# Side-chain changes in a nanobody against a DUF2200 protein

The site on this DUF2200 domain-containing protein, from the Terrabacteria group, poses a problem of mixed chemistry. Its helices set nonpolar side chains among lysines, arginines and aspartates, and its loops expose backbone groups. A binder has to cover the nonpolar surface without leaving buried polar groups unpaired.

Target sequence: MANPKLLQMSFSRIYDAYVQKLARKGQSEQDLRTTITWLTGYSSTALQQQLDNQVSLTTFFTAMPQLNQNADKITGVICGVRVESITDPLMQRIRYLDKLVDELARGKDMAKILRA

Starting nanobody (VHH) sequence: EVQLVESGGGLVKPGGSLRLSCAASGFSSILVTDAWFRQAPGKEREFVSAILFTGETNYADSVKGRFTISRDNAKNSLYLQMNSLRAEDTAVYYCARGSAFTDPYSPAGYDYWGQGTLVTVSS

Structure prediction before any mutation:
């Protein structure tokens, strides 16, 4: 079951936590932004507007312009769950991003993170 | 790959203190819940404490005010400070990690478990 309080949390808090985690791993905030815009279809400006407006996690992923057409190539396990097996579209989108950030934190090449 | 390893268990007298540690490796997701569970002989595994992605903490009623969960994200480590220990706290203590979206109280919501560390509280 999803934790309703987590879904109401602003996306900007999760974004800031990702920036801090990536900084500890020597990875740039710019690569995080590139990853998010690739996945969600937000432009850089639109992403910043969502962050500034502190939209909820739910709103961020339901209002995104377009899930990347290659998102279904995001496979593997994050936190005990295979992302390709998730049936709830909202949860899957959240887990897609979490999986890609895990790969970025591990130093995977951006060319491989951004599925072609 | 992914591993959780507990340490810090031992024998302690009633009223004493112990600090348990759990080292996590192979993880990099921040969308996790970390928890301590315990299992006394002949009993089911019982919730002790959890710390959510947000830093929010939960405690079983039997340990509130005596135990403190904490997490050091830089070291990828989870801790349980146990004070004012009682005989009924005797158990094998397990650290666990699961999805941020798991029910923090249910063992079924956790996908990764440590091997356990024994805490014995005896005169």
């Amino acid at each position: 079951m999803a934790n309703p309080k987590l879904l109401q949390m602003s996306f900007s808090r999760i974004y800031d936590a990702y920036v801090q985690k990536l900084a500890r791993k020597g990875q740039s905030e710019q690569d995080l932004r590139t990853t998010i815009t690739w996945l969600t279809g937000y432009s850089s400006t639109a992403l910043q507007q969502q962050l500034d407006n502190q939209v909820s996690l739910t709103t961020f992923f339901t209002a995104m312009p377009q899930l990347n057409q290659n998102a279904d190539k995001i496979t593997g396990v994050i936190c005990g769950v295979r992302v390709e097996s998730i049936t709830d579209p909202l949860m899957q989108r959240i887990r897609y991003l979490d999986k890609l950030v895990d790969e970025l934190a591990r130093g995977k090449d951006m060319a491989k993170i951004l599925r072609a | 790959e992914v591993q959780l390893v507990e340490s810090g268990g031992g024998l302690v007298k009633p009223g004493g203190s112990l600090r348990l540690s759990c080292a996590a490796s192979g993880f990099s997701s921040i969308l996790v819940t970390d928890a301590w569970f315990r299992q006394a002989p002949g009993k089911e595994r019982e919730f002790v404490s959890a710390i959510l992605f947000t830093g929010e903490t939960n405690y079983a009623d039997s340990v509130k005010g005596r135990f403190t969960i904490s997490r050091d994200n830089a070291k990828n480590s989870l801790y349980l400070q146990m004070n004012s220990l009682r005989a009924e706290d005797t158990a094998v203590y397990y650290c666990a990690r699961g999805s941020a979206f798991t029910d923090p109280y249910s063992p079924a919501g956790y996908d990764y478990w440590g091997q356990g560390t024994l805490v014995t509280v005896s005169s």

All structures and changes in binding described here are computed, not measured. Numbering is sequential along each chain and follows no antibody scheme. Each design is made from the running best and compared with it. Changes are always in the binder, and target residues are identified as such.

## CDR1 and the base of CDR3

Design 1 has valine in place of Ile30, a CDR1 residue that rests against target Ala17, Tyr18 and Lys21. Predicted affinity is about that of the starting design, which remains the running best. Valine keeps target Tyr18 and Lys21 but not Ala17, and binder Phe101 loses touch with target Arg95. The shorter branched side chain seems to cover enough of this helix.

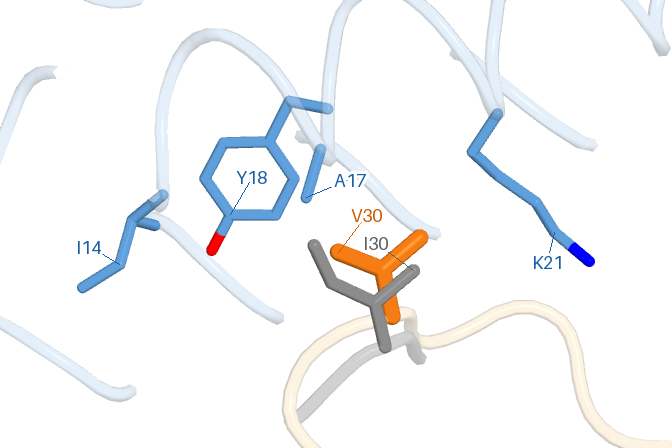
Valine (orange) in place of Ile30 (gray), with target Ile14, Ala17, Tyr18 and Lys21 in blue. In every panel, a dashed line is a polar contact in that particular model; the description keeps to bonds found in a majority of the models.

Design 2 puts histidine in place of Asp111, which lies in CDR3 against target Gly80. Predicted binding improves, and this becomes the running best. Histidine retains that contact and adds a hydrogen bond to the backbone of target Cys79. The bond may help, as may setting a ring against this loop or removing a carboxylate that is costly to strip of water.

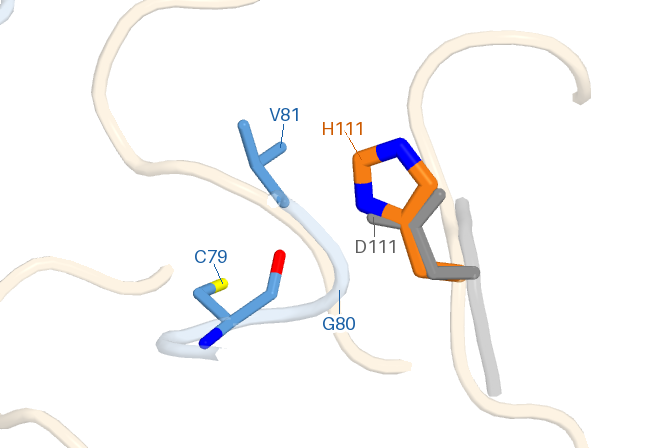
Histidine in place of Asp111, with target Cys79, Gly80 and Val81.

Design 3 has histidine in place of Leu31, a CDR1 residue touching target Ile14 and Asp98. With this change, modelled binding comes out far weaker than for the running best. The nanobody cannot be placed reliably, so no new contacts can be assigned. A polar ring is probably a poor substitute for leucine's aliphatic surface here.

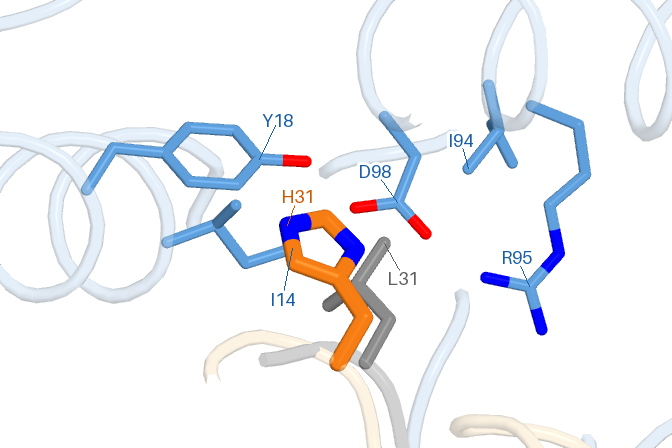
Histidine in place of Leu31, laid onto the earlier pose, with target Ile14, Tyr18 and Asp98.

Design 4 combines glutamate in place of Ser29 with lysine in place of Thr102. The serine, in CDR1, contacts target Ile78 and hydrogen-bonds to target Asp98, while the CDR3 threonine only grazes target Met1. What the pair produces is tighter predicted binding, and both changes are carried forward.

Glu29 lies along target Ile78 and Cys79, and its backbone bonds to target Lys21 and Asp102, although the latter brings a like charge close. Binder Ser28 gains hydrogen bonds to target Asp102 and Arg106. Since the lysine stays peripheral, a better-seated CDR1 is plausible, but neither change is tested alone.

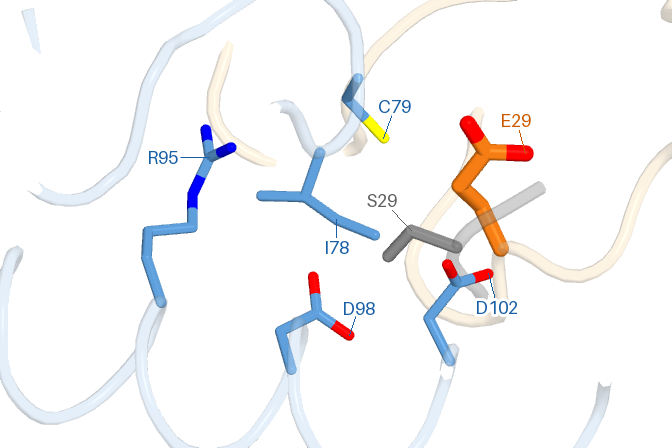
Glutamate in place of Ser29, with target Ile78, Cys79, Asp98 and Asp102.

## CDR3 at the target's N-terminus

Design 5 places glutamate where the binder has Ala100, whose backbone hydrogen-bonds to target Asn3. With glutamate in place, predicted binding falls sharply. The new residue finds no stable partner, and neighbouring Phe101 loses target Leu57 and Ile94. The larger, charged side chain may shift this stretch of CDR3 out of position.

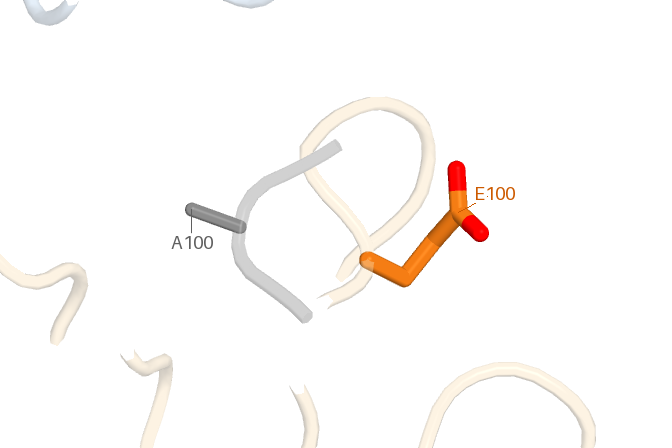
Glutamate in place of Ala100, with the old binder laid onto the new pose and no target residue near enough to draw.

Design 6 pairs histidine in place of Leu31 with valine in place of Phe101. The leucine touches target Ile14, Tyr18 and Asp98. The phenylalanine sits among target Leu6, Leu57, Met91 and Ile94, with a backbone-to-backbone bond to target Asn3. The pair badly hurts predicted binding, and no dependable pose emerges. Histidine alone already has this effect, so the cost of valine cannot be separated.

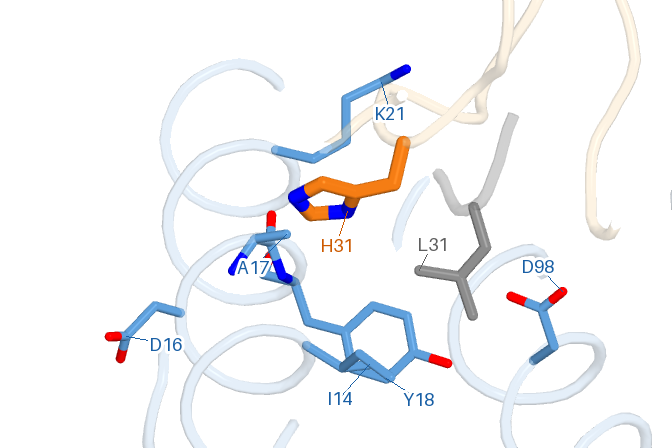
Histidine in place of Leu31, laid onto the earlier pose, with target Ile14, Ala17, Tyr18 and Asp98.

## CDR1 and CDR2 along the helices

Design 7 has glycine in place of Thr54, a CDR2 residue in contact with target Met9 and Arg13. Predicted affinity is roughly retained, and the running best stands. Glycine hardly reaches either residue, but binder Phe53 picks up target Met9. The threonine side chain appears dispensable, perhaps because its neighbour compensates.

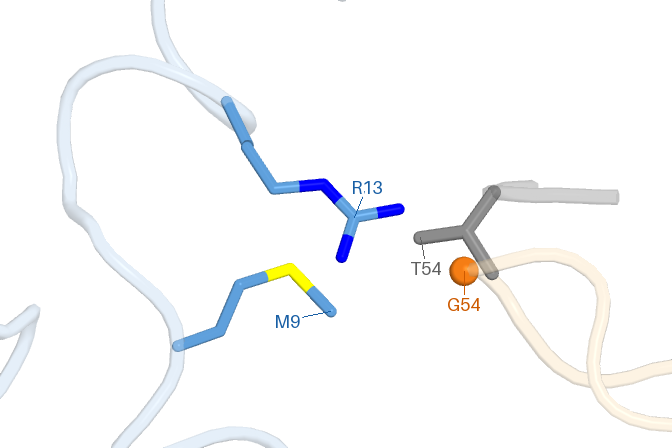
Glycine in place of Thr54, with target Met9 and Arg13.

Design 8 again puts valine in place of Ile30, which still meets target Ala17, Tyr18 and Lys21. Computed binding improves, and Val30 joins the running best. Valine now keeps all three partners, so the contacts do not explain the gain. The difference from design 1 suggests that the effect depends on the changes adopted since, possibly the adjacent Glu29.

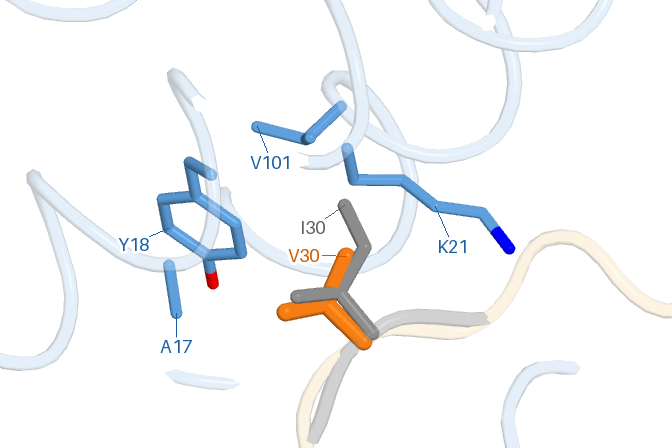
Valine in place of Ile30, with target Ala17, Tyr18, Lys21 and Val101.

Design 9 carries tryptophan in place of Ser28 and tyrosine in place of Thr54. The serine hydrogen-bonds to target Asp102 and Arg106, and the threonine touches target Met9 and Arg13. With both changes, predicted binding comes out weaker than for the running best. Tryptophan lies against target Lys21, Lys25 and Arg106 but makes neither bond, and tyrosine keeps only target Met9. Added bulk apparently does not repay the lost interactions.

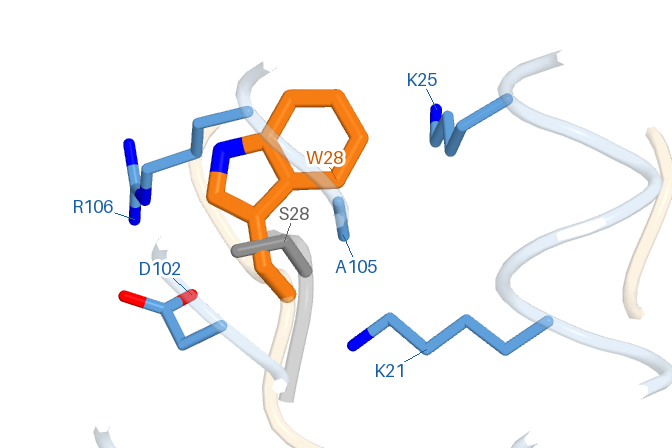
Tryptophan in place of Ser28, with target Lys21, Lys25, Asp102 and Arg106.

## The nonpolar cluster and the charged edge

Design 10 has serine in place of Gly26 and tryptophan in place of Phe101. The glycine backbone bonds to target Arg106, while the phenylalanine contacts target Leu6, Leu7, Leu57, Met91, Ile94 and Arg95. What these changes produce is weaker modelled binding.

Serine bonds to target Lys25 instead. Tryptophan keeps every partner of the phenylalanine, but binder Ser99 and Ala100 lose their bonds to target Arg95 and Asn3, respectively. The larger ring may displace its own loop, though the CDR1 change could also contribute.

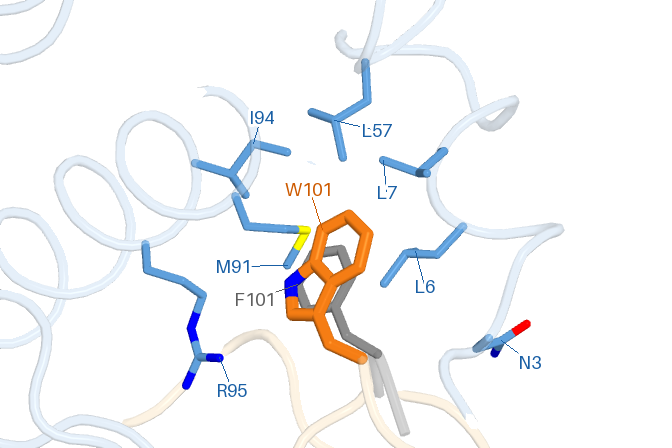
Tryptophan in place of Phe101, with target Leu6, Leu57, Met91, Ile94 and Arg95.

Design 11 sets lysine in place of Ser28, the partner of target Asp102 and Arg106, and isoleucine in place of Asp103, which only brushes target Ala2. With these in place, predicted binding falls steeply, and the pose is uncertain. Lysine may be too long for the serine's bonding geometry and may be repelled by target Lys21 and Arg106. A role for the isoleucine cannot be excluded.

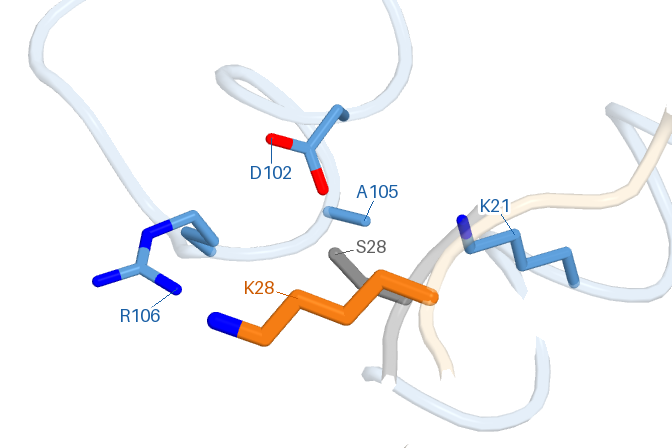
Lysine in place of Ser28, with target Lys21, Asp102, Ala105 and Arg106.

Design 12 brings tyrosine in place of Leu31 and leucine in place of Phe101. Leu31 meets target Ile14, Tyr18 and Asp98, and Phe101 occupies the cluster around target Leu6, Met91 and Ile94. The combination greatly hurts predicted binding. Without a trustworthy pose, the reason is conjecture: tyrosine may crowd one site while leucine underfills the other.

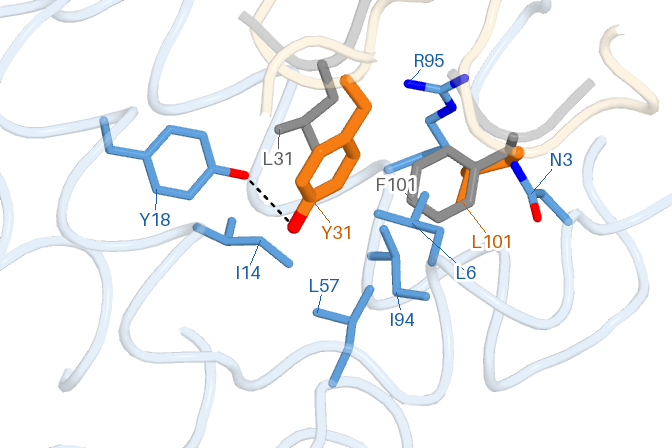
Leucine in place of Phe101 and tyrosine in place of Leu31, with target Leu6, Ile14, Tyr18 and Ile94.

## The target loop around Cys79

Design 13 has tryptophan in place of Glu29 and tyrosine in place of His111. The glutamate rests on target Ile78 and Cys79, close to target Asp102, and the histidine bonds to the backbone of target Cys79 and Gly80. Predicted affinity is diminished versus the running best.

Tryptophan keeps the loop contacts and touches target Asp102 without charge repulsion. Tyrosine covers target Cys79, Gly80 and Val81 without hydrogen bonds. Binder Ser28 loses its packing with target Arg106, and Leu31 its contact with target Tyr18, which suggests a disturbed CDR1.

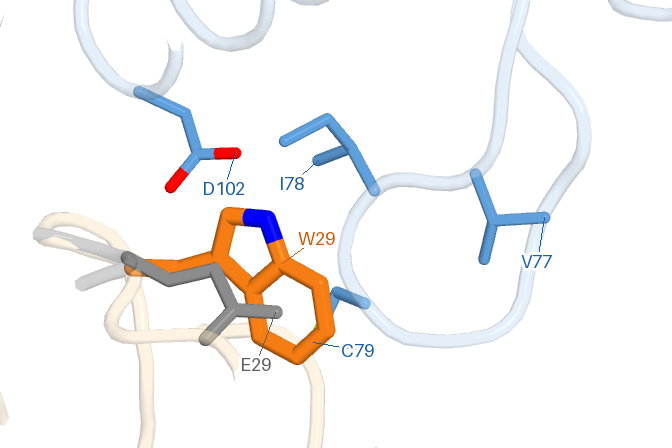
Tryptophan in place of Glu29, with target Val77, Ile78, Cys79 and Asp102.

Design 14 combines arginine in place of Lys102 with tyrosine in place of His111. The lysine skims target Met1 and Asn3, while the histidine both covers and bonds to target Cys79 and Gly80. Modelled binding improves, and both changes enter the running best.

Arginine remains marginal, and tyrosine lies on the same loop residues without bonding to them. The contacts do not account for the gain, but they imply that histidine's hydrogen bonds are not essential. Because tyrosine is tolerated here, tryptophan is the likelier liability in design 13.

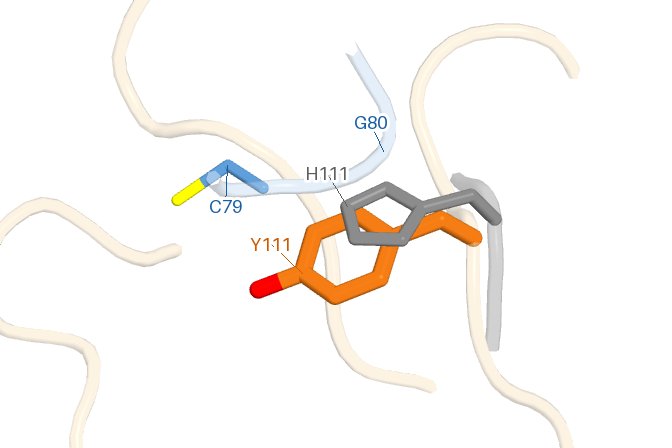
Tyrosine in place of His111, with target Cys79 and Gly80.

## Polar contacts across the CDRs

Design 15 has glutamine in place of Ser28, which bonds to target Asp102 and Arg106, and alanine in place of Thr54, which touches target Met9 and Arg13. Predicted binding comes out far weaker than for the running best. Glutamine merely leans on target Arg106, and alanine keeps only target Met9. Since glycine is tolerated at position 54, the loss of serine's bonds is the more probable cause.

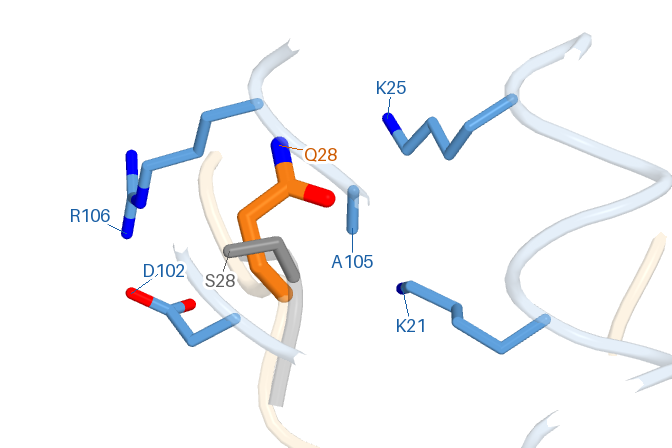
Glutamine in place of Ser28, with target Lys21, Lys25, Asp102 and Arg106.

Design 16 puts tyrosine in place of Glu29, which lies on target Ile78 and Cys79, and aspartate in place of Thr54, next to target Met9 and Arg13. What the pair produces is much weaker predicted binding. Aspartate forms a salt bridge with target Arg13 and tyrosine adds contact with target Asp102, but binder Ser28 loses its bond to target Arg106. As with tryptophan, a large ring at position 29 may unsettle its neighbour, although the aspartate may carry its own cost.

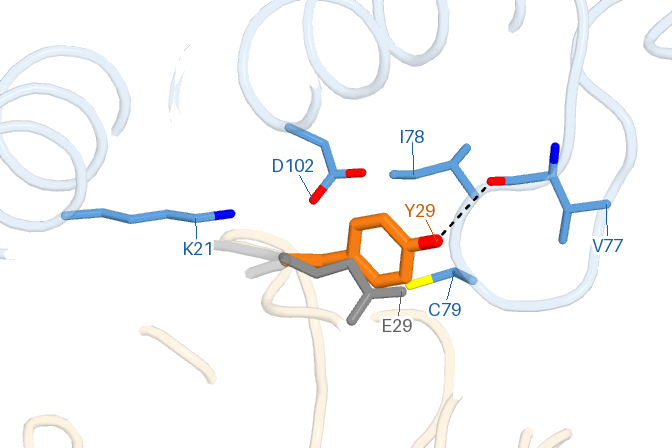
Tyrosine in place of Glu29, with target Lys21, Ile78, Cys79 and Asp102.

Design 17 has arginine in place of Ser99, which hydrogen-bonds to target Arg95, and glycine in place of Arg102, which scarcely meets target Met1 and Asn3. With these in place, computed binding falls a long way. Arg99 reaches target Val81 and the backbone of target Cys79 instead. Binder Ala100 loses its bond to target Asn3, and Phe101 its contact with target Arg95. Either arginine's bulk or glycine's flexibility could unseat CDR3.

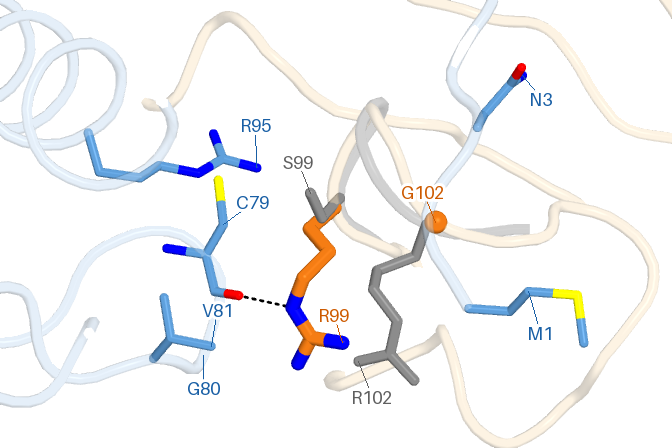
Arginine in place of Ser99 and glycine in place of Arg102, with target Asn3, Cys79, Val81 and Arg95.

## Nonpolar contacts of CDR3 and CDR1

Design 18 has threonine in place of both Ser28 and Phe101. The serine bonds to target Asp102 and Arg106, and the phenylalanine contacts target Leu6, Leu57, Met91, Ile94 and Arg95. The pair hurts predicted binding. Thr28 preserves both bonds, whereas Thr101 gains a hydrogen bond to target Arg95 but no longer reaches target Leu57 or Ile94. Incomplete filling of the cluster is the likelier reason.

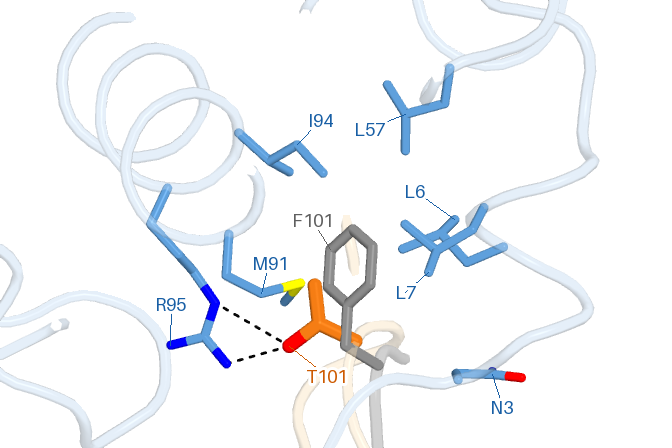
Threonine in place of Phe101, with target Leu6, Leu57, Met91, Ile94 and Arg95.

Design 19 has aspartate in place of Val30, which sits against target Ala17, Tyr18 and Lys21. Predicted affinity is greatly diminished versus the running best, and no reliable placement is found. Despite the nearby lysine, this patch probably offers mainly nonpolar surface, which suits valine or isoleucine and penalizes a buried carboxylate.

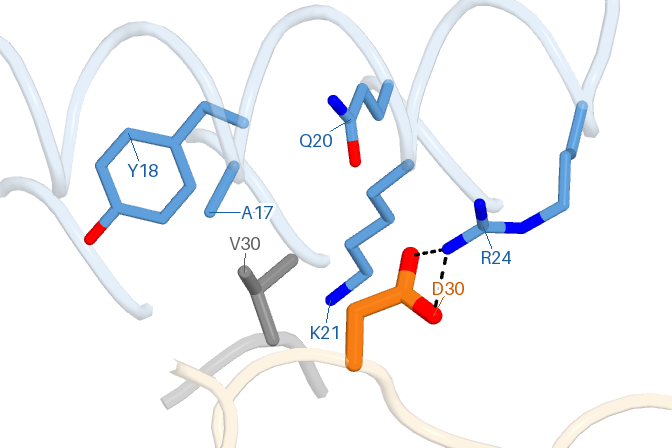
Aspartate in place of Val30, with target Ala17, Tyr18, Lys21 and Arg24.

## The whole interface

The best design overall is design 14, which is predicted to bind far better than the start. It differs from the start by Glu29, Val30, Arg102 and Tyr111.

Its sequence: EVQLVESGGGLVKPGGSLRLSCAASGFSEVLVTDAWFRQAPGKEREFVSAILFTGETNYADSVKGRFTISRDNAKNSLYLQMNSLRAEDTAVYYCARGSAFRDPYSPAGYYYWGQGTLVTVSS

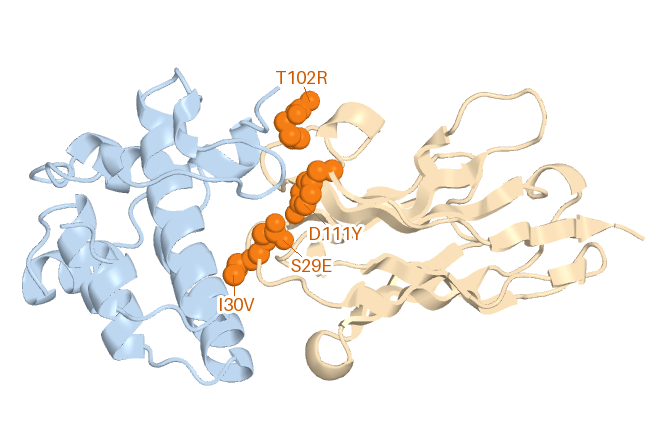
The final complex, with the target pale blue, the binder pale orange and the side chains that differ from the start as orange spheres.

The predictions favor a binder whose CDR1 and CDR3 carry the interface with closely fitted side chains. In CDR1, they favor a small hydroxyl residue at position 28 that bonds to target Asp102 and Arg106, and glutamate at 29 along target Ile78 and Cys79. Valine at 30 and leucine at 31 then cover the helix around target Tyr18.

In CDR3, they favor small residues at 99 and 100 that keep the bonds to target Arg95 and Asn3, and phenylalanine at 101 among target Leu6, Leu57, Met91 and Ile94. At 111, histidine or tyrosine is preferred to aspartate against target Cys79 and Gly80. A basic residue at binder position 102 accompanies predicted gains, but its own contribution is unresolved. In CDR2, Phe53 supplies nonpolar contact but is never varied, and position 54 tolerates glycine.

The clearest things to avoid, judging from single changes, are an acid at 30 or 100 and histidine at 31. Paired changes also argue against long side chains at 28 or 99, large rings at 29, and either a larger or a smaller residue at 101. In these models, a new salt bridge or hydrogen bond does not make up for disturbing the fit of CDR1 or CDR3.